Mutating a nanobody against a fibronectin type-III domain-containing protein from Arcicella

The surface this nanobody covers is helical, a patch where small and branched hydrophobic side chains and a tyrosine lie among acidic residues and glutamines. It belongs to a fibronectin type-III domain-containing protein from Arcicella. All structures here are computed, and every verdict on binding comes from calculation, with no experiment behind it.

Target sequence: MPKITILRSFKRYREDELNIKTSTIIQSLTGNPHFPTPQPSLEEINQSRIAFLDALVASRTGSKQATLYKKECRSILEKQLELLGLYVNMNCFDNEVIAQSSGFDVKKKGKPVGILSKPSNLTVVNGPVKGTLIANIDRIHRAKSYIYQITTSPITETSIWETHIISRKKMVFENLQSGTEYAIKVAAVGKEPMLVYSDVVFSYVL

Starting nanobody: QVQLQESGGGLVQPGGSLRLSCAASGTTSSPLIMGWYRQAPGKERELVASITVRGITLYAESVEGRFTISRDNVKNTLYLQMNSLKPEDTAMYYCRDYTYGSWGQGTQVTVSS

Numbering runs sequentially along each chain and follows no antibody scheme. The binder's CDR1 loop lies by the target's Ile76, its CDR2 around Tyr69 and Glu72, and its CDR3 along the stretch from Glu44 to Asp54. Each step mutates the current lead, initially the starting nanobody, and is compared with it.

Q: The first step changes binder Leu58 to Pro in CDR2 and Gly101 to Lys in CDR3. The leucine rests against the target's Ala58, Ala66 and Tyr69, while the glycine grazes Gln47. What happens?

A: Predicted binding is far weaker, and the pair is dropped. The variant has no reliable modelled placement. Proline may distort the backbone, or lysine may crowd a spot that suits glycine, but their effects cannot be separated.

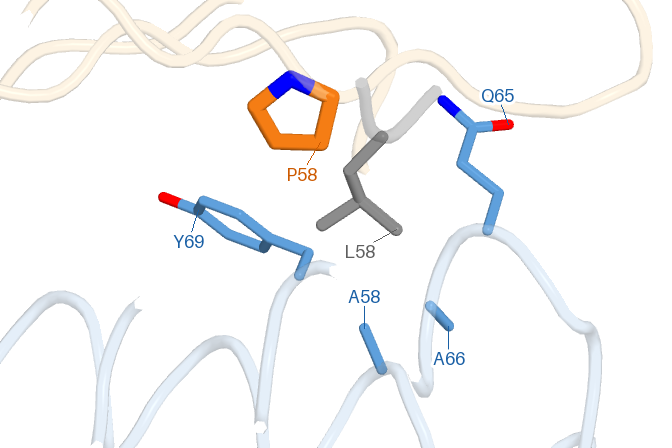
Leu58 to Pro beside target Ala58, Gln65, Ala66 and Tyr69, with the old side chain gray, the new one orange and target residues blue. Only one of the repeated predictions is pictured each time, with dashes for its possible hydrogen bonds; the text counts only contacts that most of the models share.

Q: Binder Ile56, in CDR2, lies against the target's Leu68, Tyr69 and Glu72. How does Ile56 to Val fare?

A: It scores about level with the current lead, which stays. Valine reaches the same residues, so isoleucine's extra carbon seems to add little.

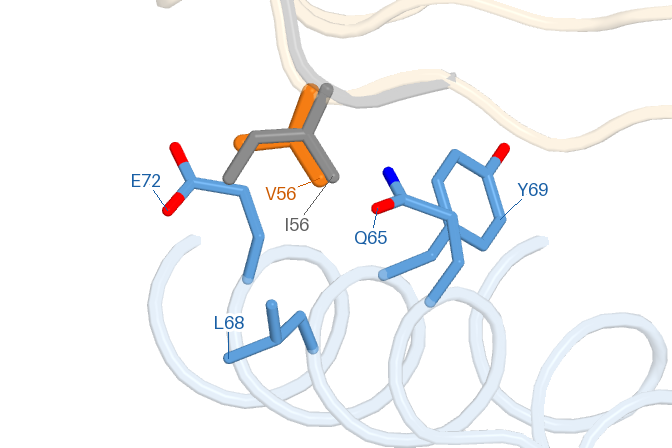
Ile56 to Val with target Gln65, Leu68, Tyr69 and Glu72.

Q: Now take Val53 to Ile and Arg54 to Lys, both in the binder's CDR2. The valine has no lasting target contact, and the arginine leans on target Glu72 in a salt bridge. Which way does this go?

A: The pair is predicted to boost binding and becomes the current lead. Ile53 still makes no lasting contact, and Lys54 keeps both the packing and the salt bridge. The contacts do not explain the gain, and neither mutation can claim it alone.

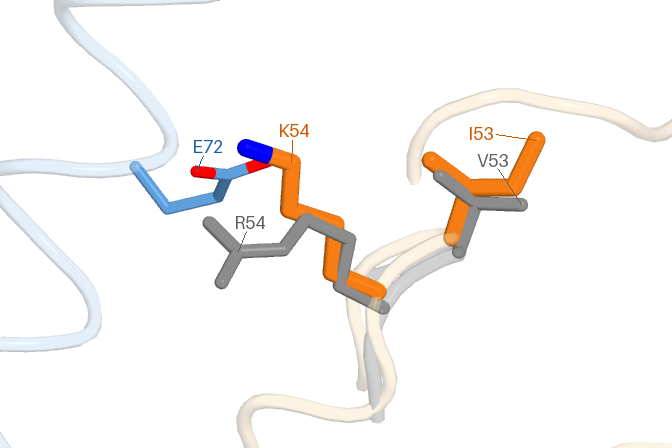
Arg54 to Lys and Val53 to Ile with target Glu72.

Q: In CDR3, binder Tyr98 covers the target's Ile50 and Ala51 and hydrogen-bonds to Asp54, while binder Tyr100 rests on Glu44. What of Tyr98 to Glu with Tyr100 to Phe?

A: This variant scores far below the current lead and is set aside. Phe100 stays on Glu44, but Glu98 only brushes Gln47, and binder Leu58 loses target Ala58. A plausible cost is trading a well-seated ring for a negative charge near an acidic residue.

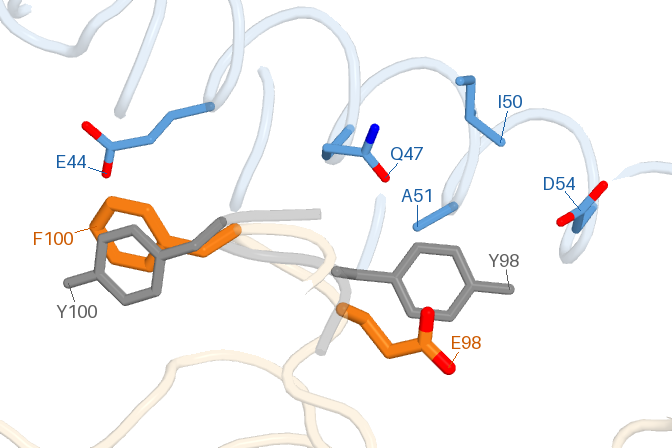
Tyr98 to Glu and Tyr100 to Phe with target Glu44, Gln47, Ile50, Ala51 and Asp54.

Q: And Tyr100 to Phe alone, at the binder ring that rests on target Glu44?

A: Predicted binding is essentially unchanged, so the current lead stands. Phenylalanine keeps the contact, suggesting the hydroxyl is dispensable. This points to Glu98 as the source of the previous loss.

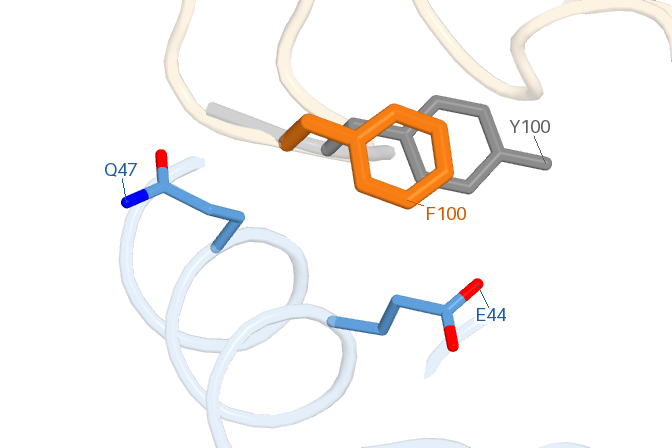
Tyr100 to Phe with target Glu44 and Gln47.

Q: Binder Lys54 lies along target Glu72 and pairs with its charge. What does Lys54 to Asn do?

A: It is computed to be unfavorable, and lysine stays. Asparagine still touches Glu72, with a hydrogen bond replacing the salt bridge. Since arginine and lysine both form that bridge, a long, positive side chain appears to suit this spot.

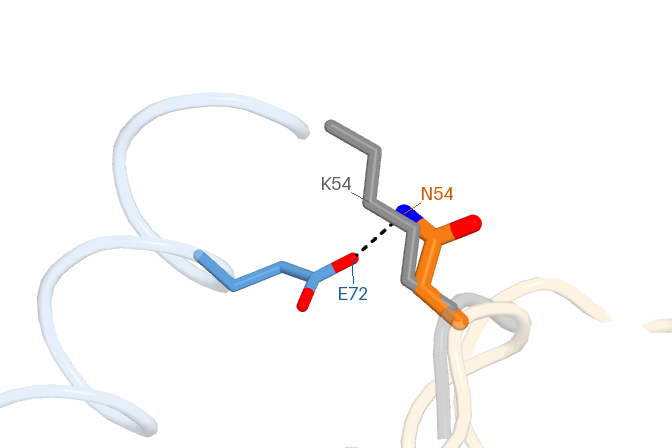
Lys54 to Asn with target Glu72.

Q: Consider Leu58 to Ile with Tyr98 to Asn. The binder's leucine meets target Ala58, Ala66 and Tyr69, and its tyrosine meets Ile50, Ala51 and Asp54. What is the result?

A: Together they are predicted to diminish binding sharply, and neither is kept. Ile58 retains only Tyr69, and Asn98 merely skims Gln47, Ser48 and Ala51. Packing thins at both sites, so either could contribute.

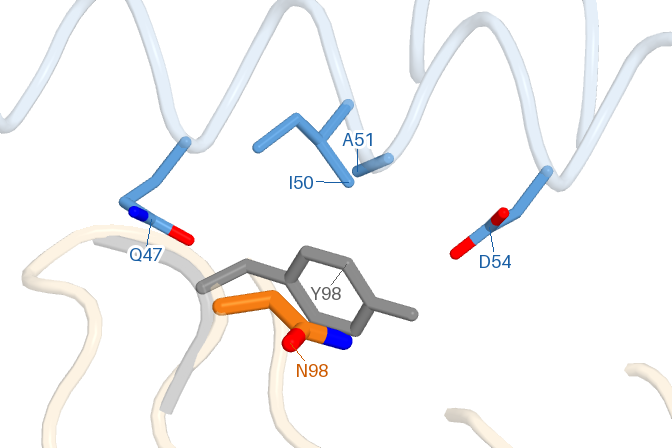
Tyr98 to Asn with target Gln47, Ile50, Ala51 and Asp54.

Q: Binder Ser29, in CDR1, has no consistent contact with the target. What comes of Ser29 to Arg?

A: Predicted binding is stronger, and Arg29 joins the current lead. It forms a salt bridge with target Glu44. The likely reason is reach combined with charge, since arginine can span a gap that serine cannot.

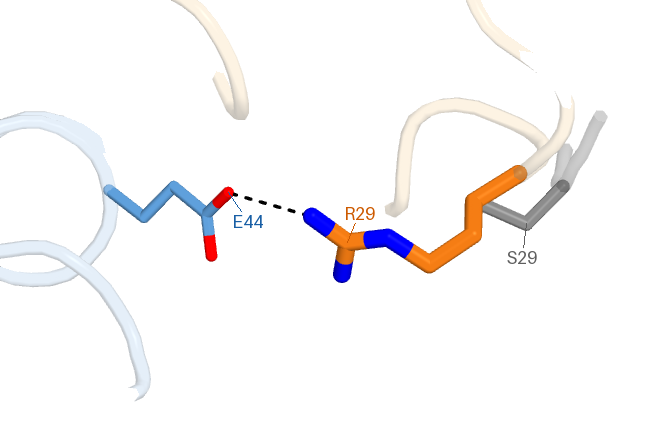
Ser29 to Arg with target Glu44.

Q: The next step makes Leu32 to Ile in CDR1 and Ile51 to Thr in CDR2. The binder's leucine sits against target Ile76, and its isoleucine just grazes Tyr69. How does the pair compare?

A: It scores below the current lead and is discarded. Both positions keep their contacts, which leaves the loss unexplained. A polar threonine might support the loop less well, but that is conjecture.

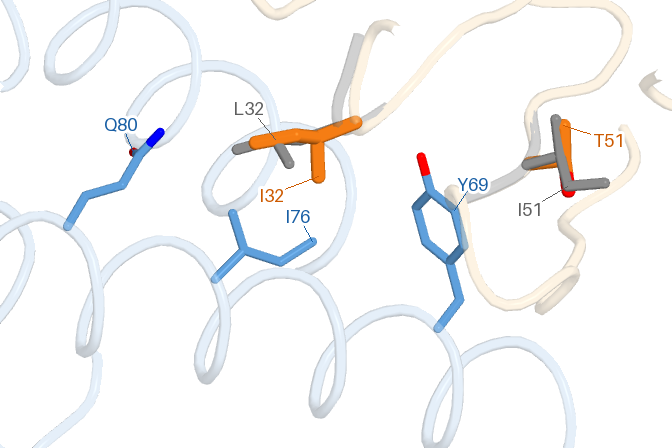
Leu32 to Ile and Ile51 to Thr with target Tyr69, Ile76 and Gln80.

Q: Suppose Leu32 to Ile comes with Thr99 to Ile instead. Binder Leu32 contacts target Ile76, and Thr99, in CDR3, lightly touches Glu43, Glu44 and Gln47. What then?

A: The combination is computed to be strongly unfavorable and is not adopted. Ile32 stays on Ile76 and Ile99 settles against Glu44. Binder Arg96, in CDR3, gives up a salt bridge it has in the current lead, to target Asp54, and hydrogen-bonds to Gln47 instead. That exchange may be costly, though Ile32, shared with the previous step, is also a suspect.

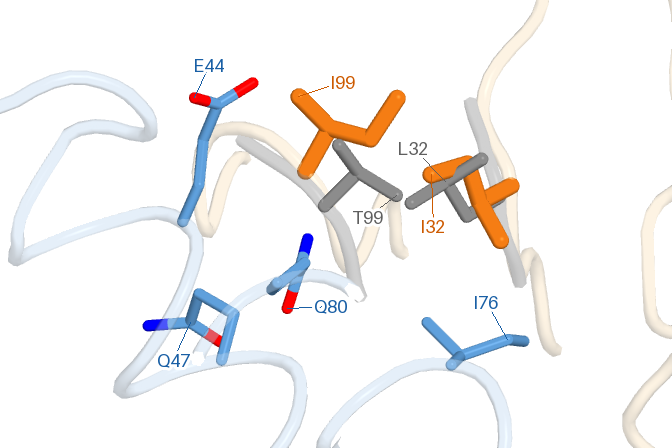
Thr99 to Ile and Leu32 to Ile with target Glu44, Gln47, Ile76 and Gln80.

Q: Binder Ile33, in CDR1, presses against target Ile76, and binder Tyr100 against Glu44. Where do Ile33 to Val and Tyr100 to Phe take us?

A: This variant scores above the current lead and replaces it. Val33 makes only light contact with Tyr69, Cys73 and Ile76, Phe100 remains on Glu44, and binder Thr57 loses a hydrogen bond to Gln65. These contacts offer no clear reason for a gain. Phe100 alone was neutral earlier, which hints at valine, but valine is never tested by itself.

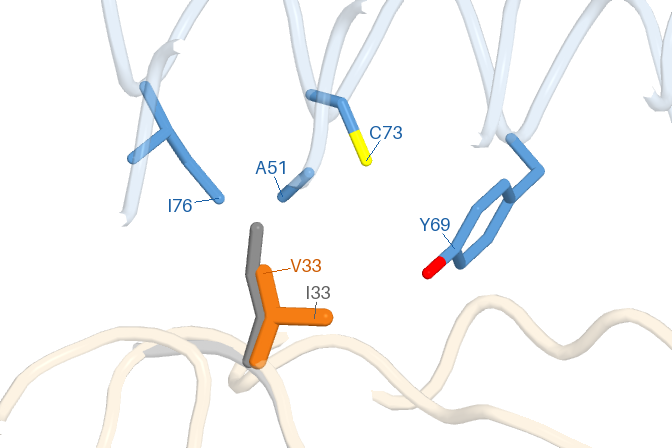
Ile33 to Val with target Ala51, Tyr69, Cys73 and Ile76.

Q: Binder Ser50, in CDR2, touches and hydrogen-bonds to target Tyr69. Binder Tyr98 now lies across Ile50, Ala51 and Asp54, still hydrogen-bonded to the last. What about Ser50 to Thr with Tyr98 to Ile?

A: Predicted binding is much weaker, so both are left behind. Thr50 preserves serine's interactions, but Ile98 only skims Gln47 and Ala51. The binder shifts: Val33 moves against Tyr69, Thr99 against Ser48, and Arg96 trades Asp54 for Gln47. Hydrophobicity alone seems not to replace the tyrosine, although Thr50 may share the blame.

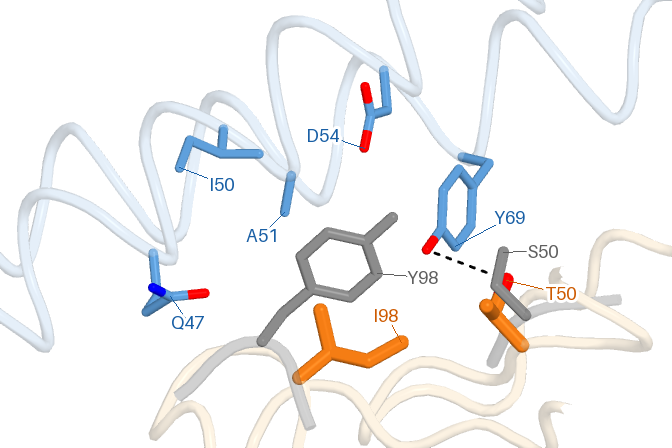
Tyr98 to Ile and Ser50 to Thr with target Gln47, Ile50, Ala51, Asp54 and Tyr69.

Q: Binder Ile56 still meets target Leu68, Tyr69 and Glu72. How does Ile56 to Val behave in this background?

A: Again predicted binding hardly moves, and isoleucine is retained. The contacts are the same, so either branched side chain apparently covers this patch.

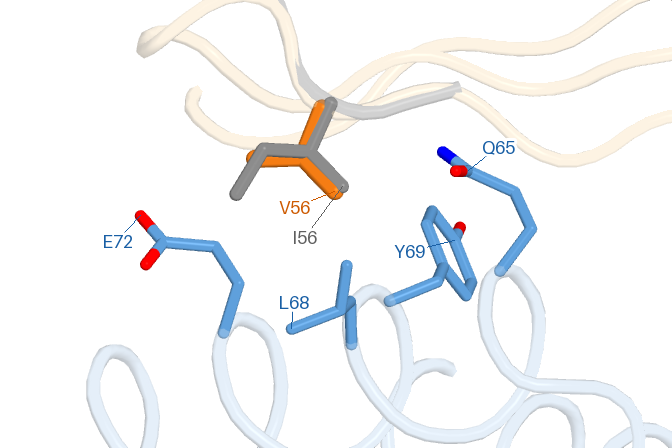
Ile56 to Val with target Gln65, Leu68, Tyr69 and Glu72.

Q: What does Tyr98 to Asn do on its own, replacing the binder ring that spans target Ile50, Ala51 and Asp54?

A: It is predicted to diminish binding greatly, and tyrosine stays. Asn98 makes only glancing contact with Gln47 and Ser48. Binder Thr57 regains its hydrogen bond to Gln65, but Arg96 loses its bridge to Asp54. Asparagine is probably too small to cover the hydrophobic patch and reach the aspartate.

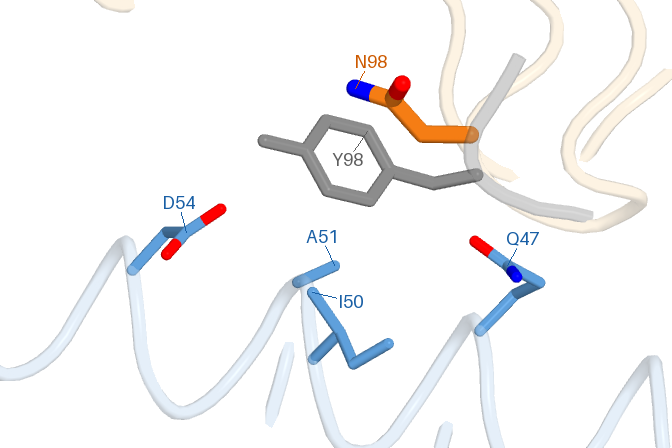
Tyr98 to Asn with target Gln47, Ile50, Ala51 and Asp54.

Q: In CDR1, binder Arg29 pairs with target Glu44, and Leu32 now touches both Ile76 and Gln80. How do Arg29 to Tyr and Leu32 to Met fare?

A: They score well below the current lead, by a large margin, and are dropped. Tyr29 finds no lasting partner, Met32 keeps only Ile76, and binder Arg96 again swaps Asp54 for Gln47. The lost charge pairing is a likely cost, consistent with the gain from Arg29, but methionine's share is unknown.

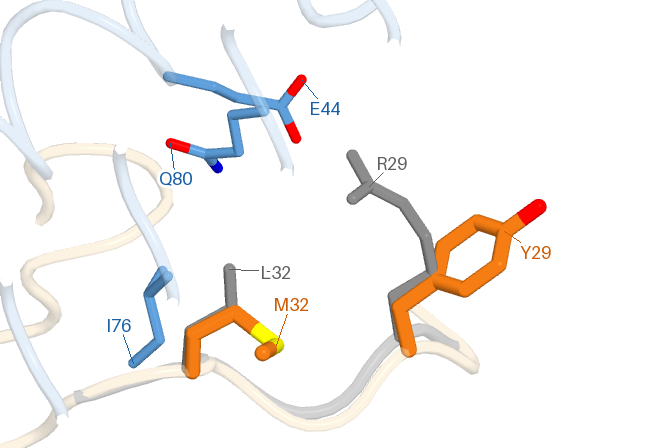
Leu32 to Met and Arg29 to Tyr with target Glu44, Ile76 and Gln80.

Q: Binder Leu58 now rests on target Ala66 and Tyr69, and Tyr98 on Ile50, Ala51 and Asp54. What follows from Leu58 to Ala with Tyr98 to Arg?

A: The pair is computed to be highly unfavorable, and the current lead holds. No dependable bound arrangement emerges, so new contacts cannot be read. Arginine might in principle pair with Asp54, but removing hydrophobic bulk from both loops probably outweighs any such benefit.

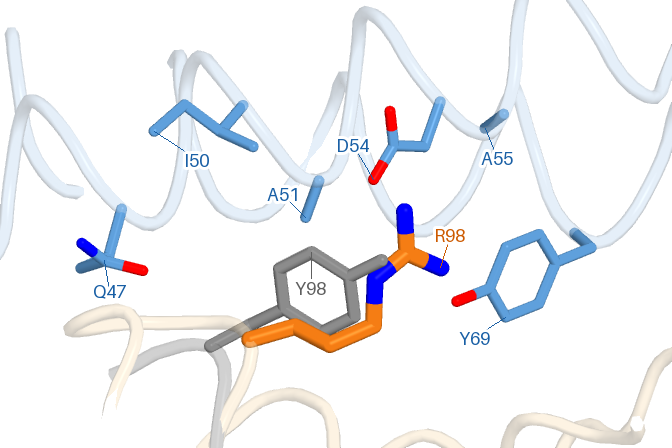
Tyr98 to Arg, laid onto the earlier design's pose, with target Gln47, Ile50, Ala51, Asp54, Ala55 and Tyr69.

Q: And Tyr98 to Gln, at the same binder position over target Ile50, Ala51 and Asp54?

A: Predicted binding is weaker, though less drastically than with asparagine, and the mutation is not kept. Gln98 only brushes Gln47 and Ser48, and binder Arg96 turns from Asp54 to Gln47. The longer amide apparently still cannot supply the ring's broad packing.

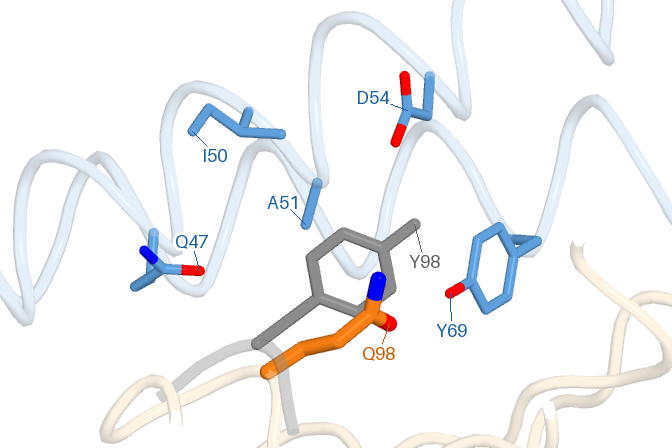
Tyr98 to Gln with target Gln47, Ile50, Ala51, Asp54 and Tyr69.

The best design overall is the lead from step eleven, carrying Ser29 to Arg, Ile33 to Val, Val53 to Ile, Arg54 to Lys and Tyr100 to Phe. Its predicted binding is far stronger than the starting nanobody's, and its interface is modelled with confidence.

Final nanobody: QVQLQESGGGLVQPGGSLRLSCAASGTTRSPLVMGWYRQAPGKERELVASITIKGITLYAESVEGRFTISRDNVKNTLYLQMNSLKPEDTAMYYCRDYTFGSWGQGTQVTVSS

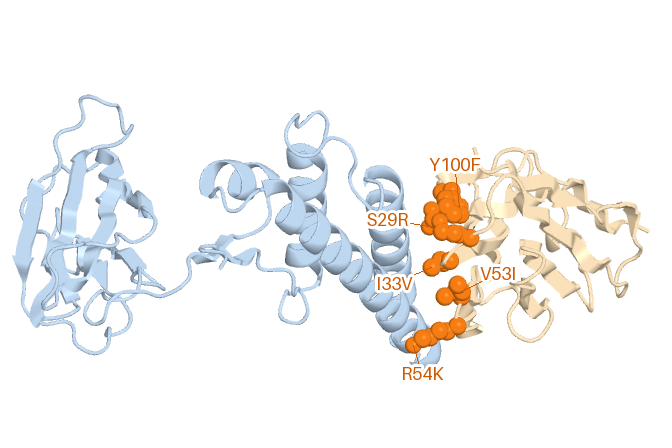
The whole final complex, with the target pale blue, the binder pale orange and side chains that differ from the start as orange spheres.

What, then, does this target want? Most clearly, the predictions favor tyrosine at binder position 98, its ring over target Ile50 and Ala51 and its hydroxyl available to Asp54. They also favor positive side chains facing the target's acids: Arg29 at Glu44, Arg96 at Asp54, and Lys54 at Glu72, although the final model shows that lysine only packing there.

Around target Tyr69, the favored design keeps binder Ser50 as a hydrogen-bond partner, Thr52 and Leu58 for packing, and Thr57 bonded through its backbone to Gln65. Binder Leu32 covers Ile76 and Gln80, with the smaller Val33 beside it. Position 56 accepts isoleucine or valine, and position 100 either tyrosine or phenylalanine.

The predictions argue against replacing binder Tyr98, removing the charge at binder positions 29 or 54, or drawing Arg96 away from target Asp54. Changes to binder Leu32 and Leu58 also call for caution, though they were only ever tested alongside other mutations.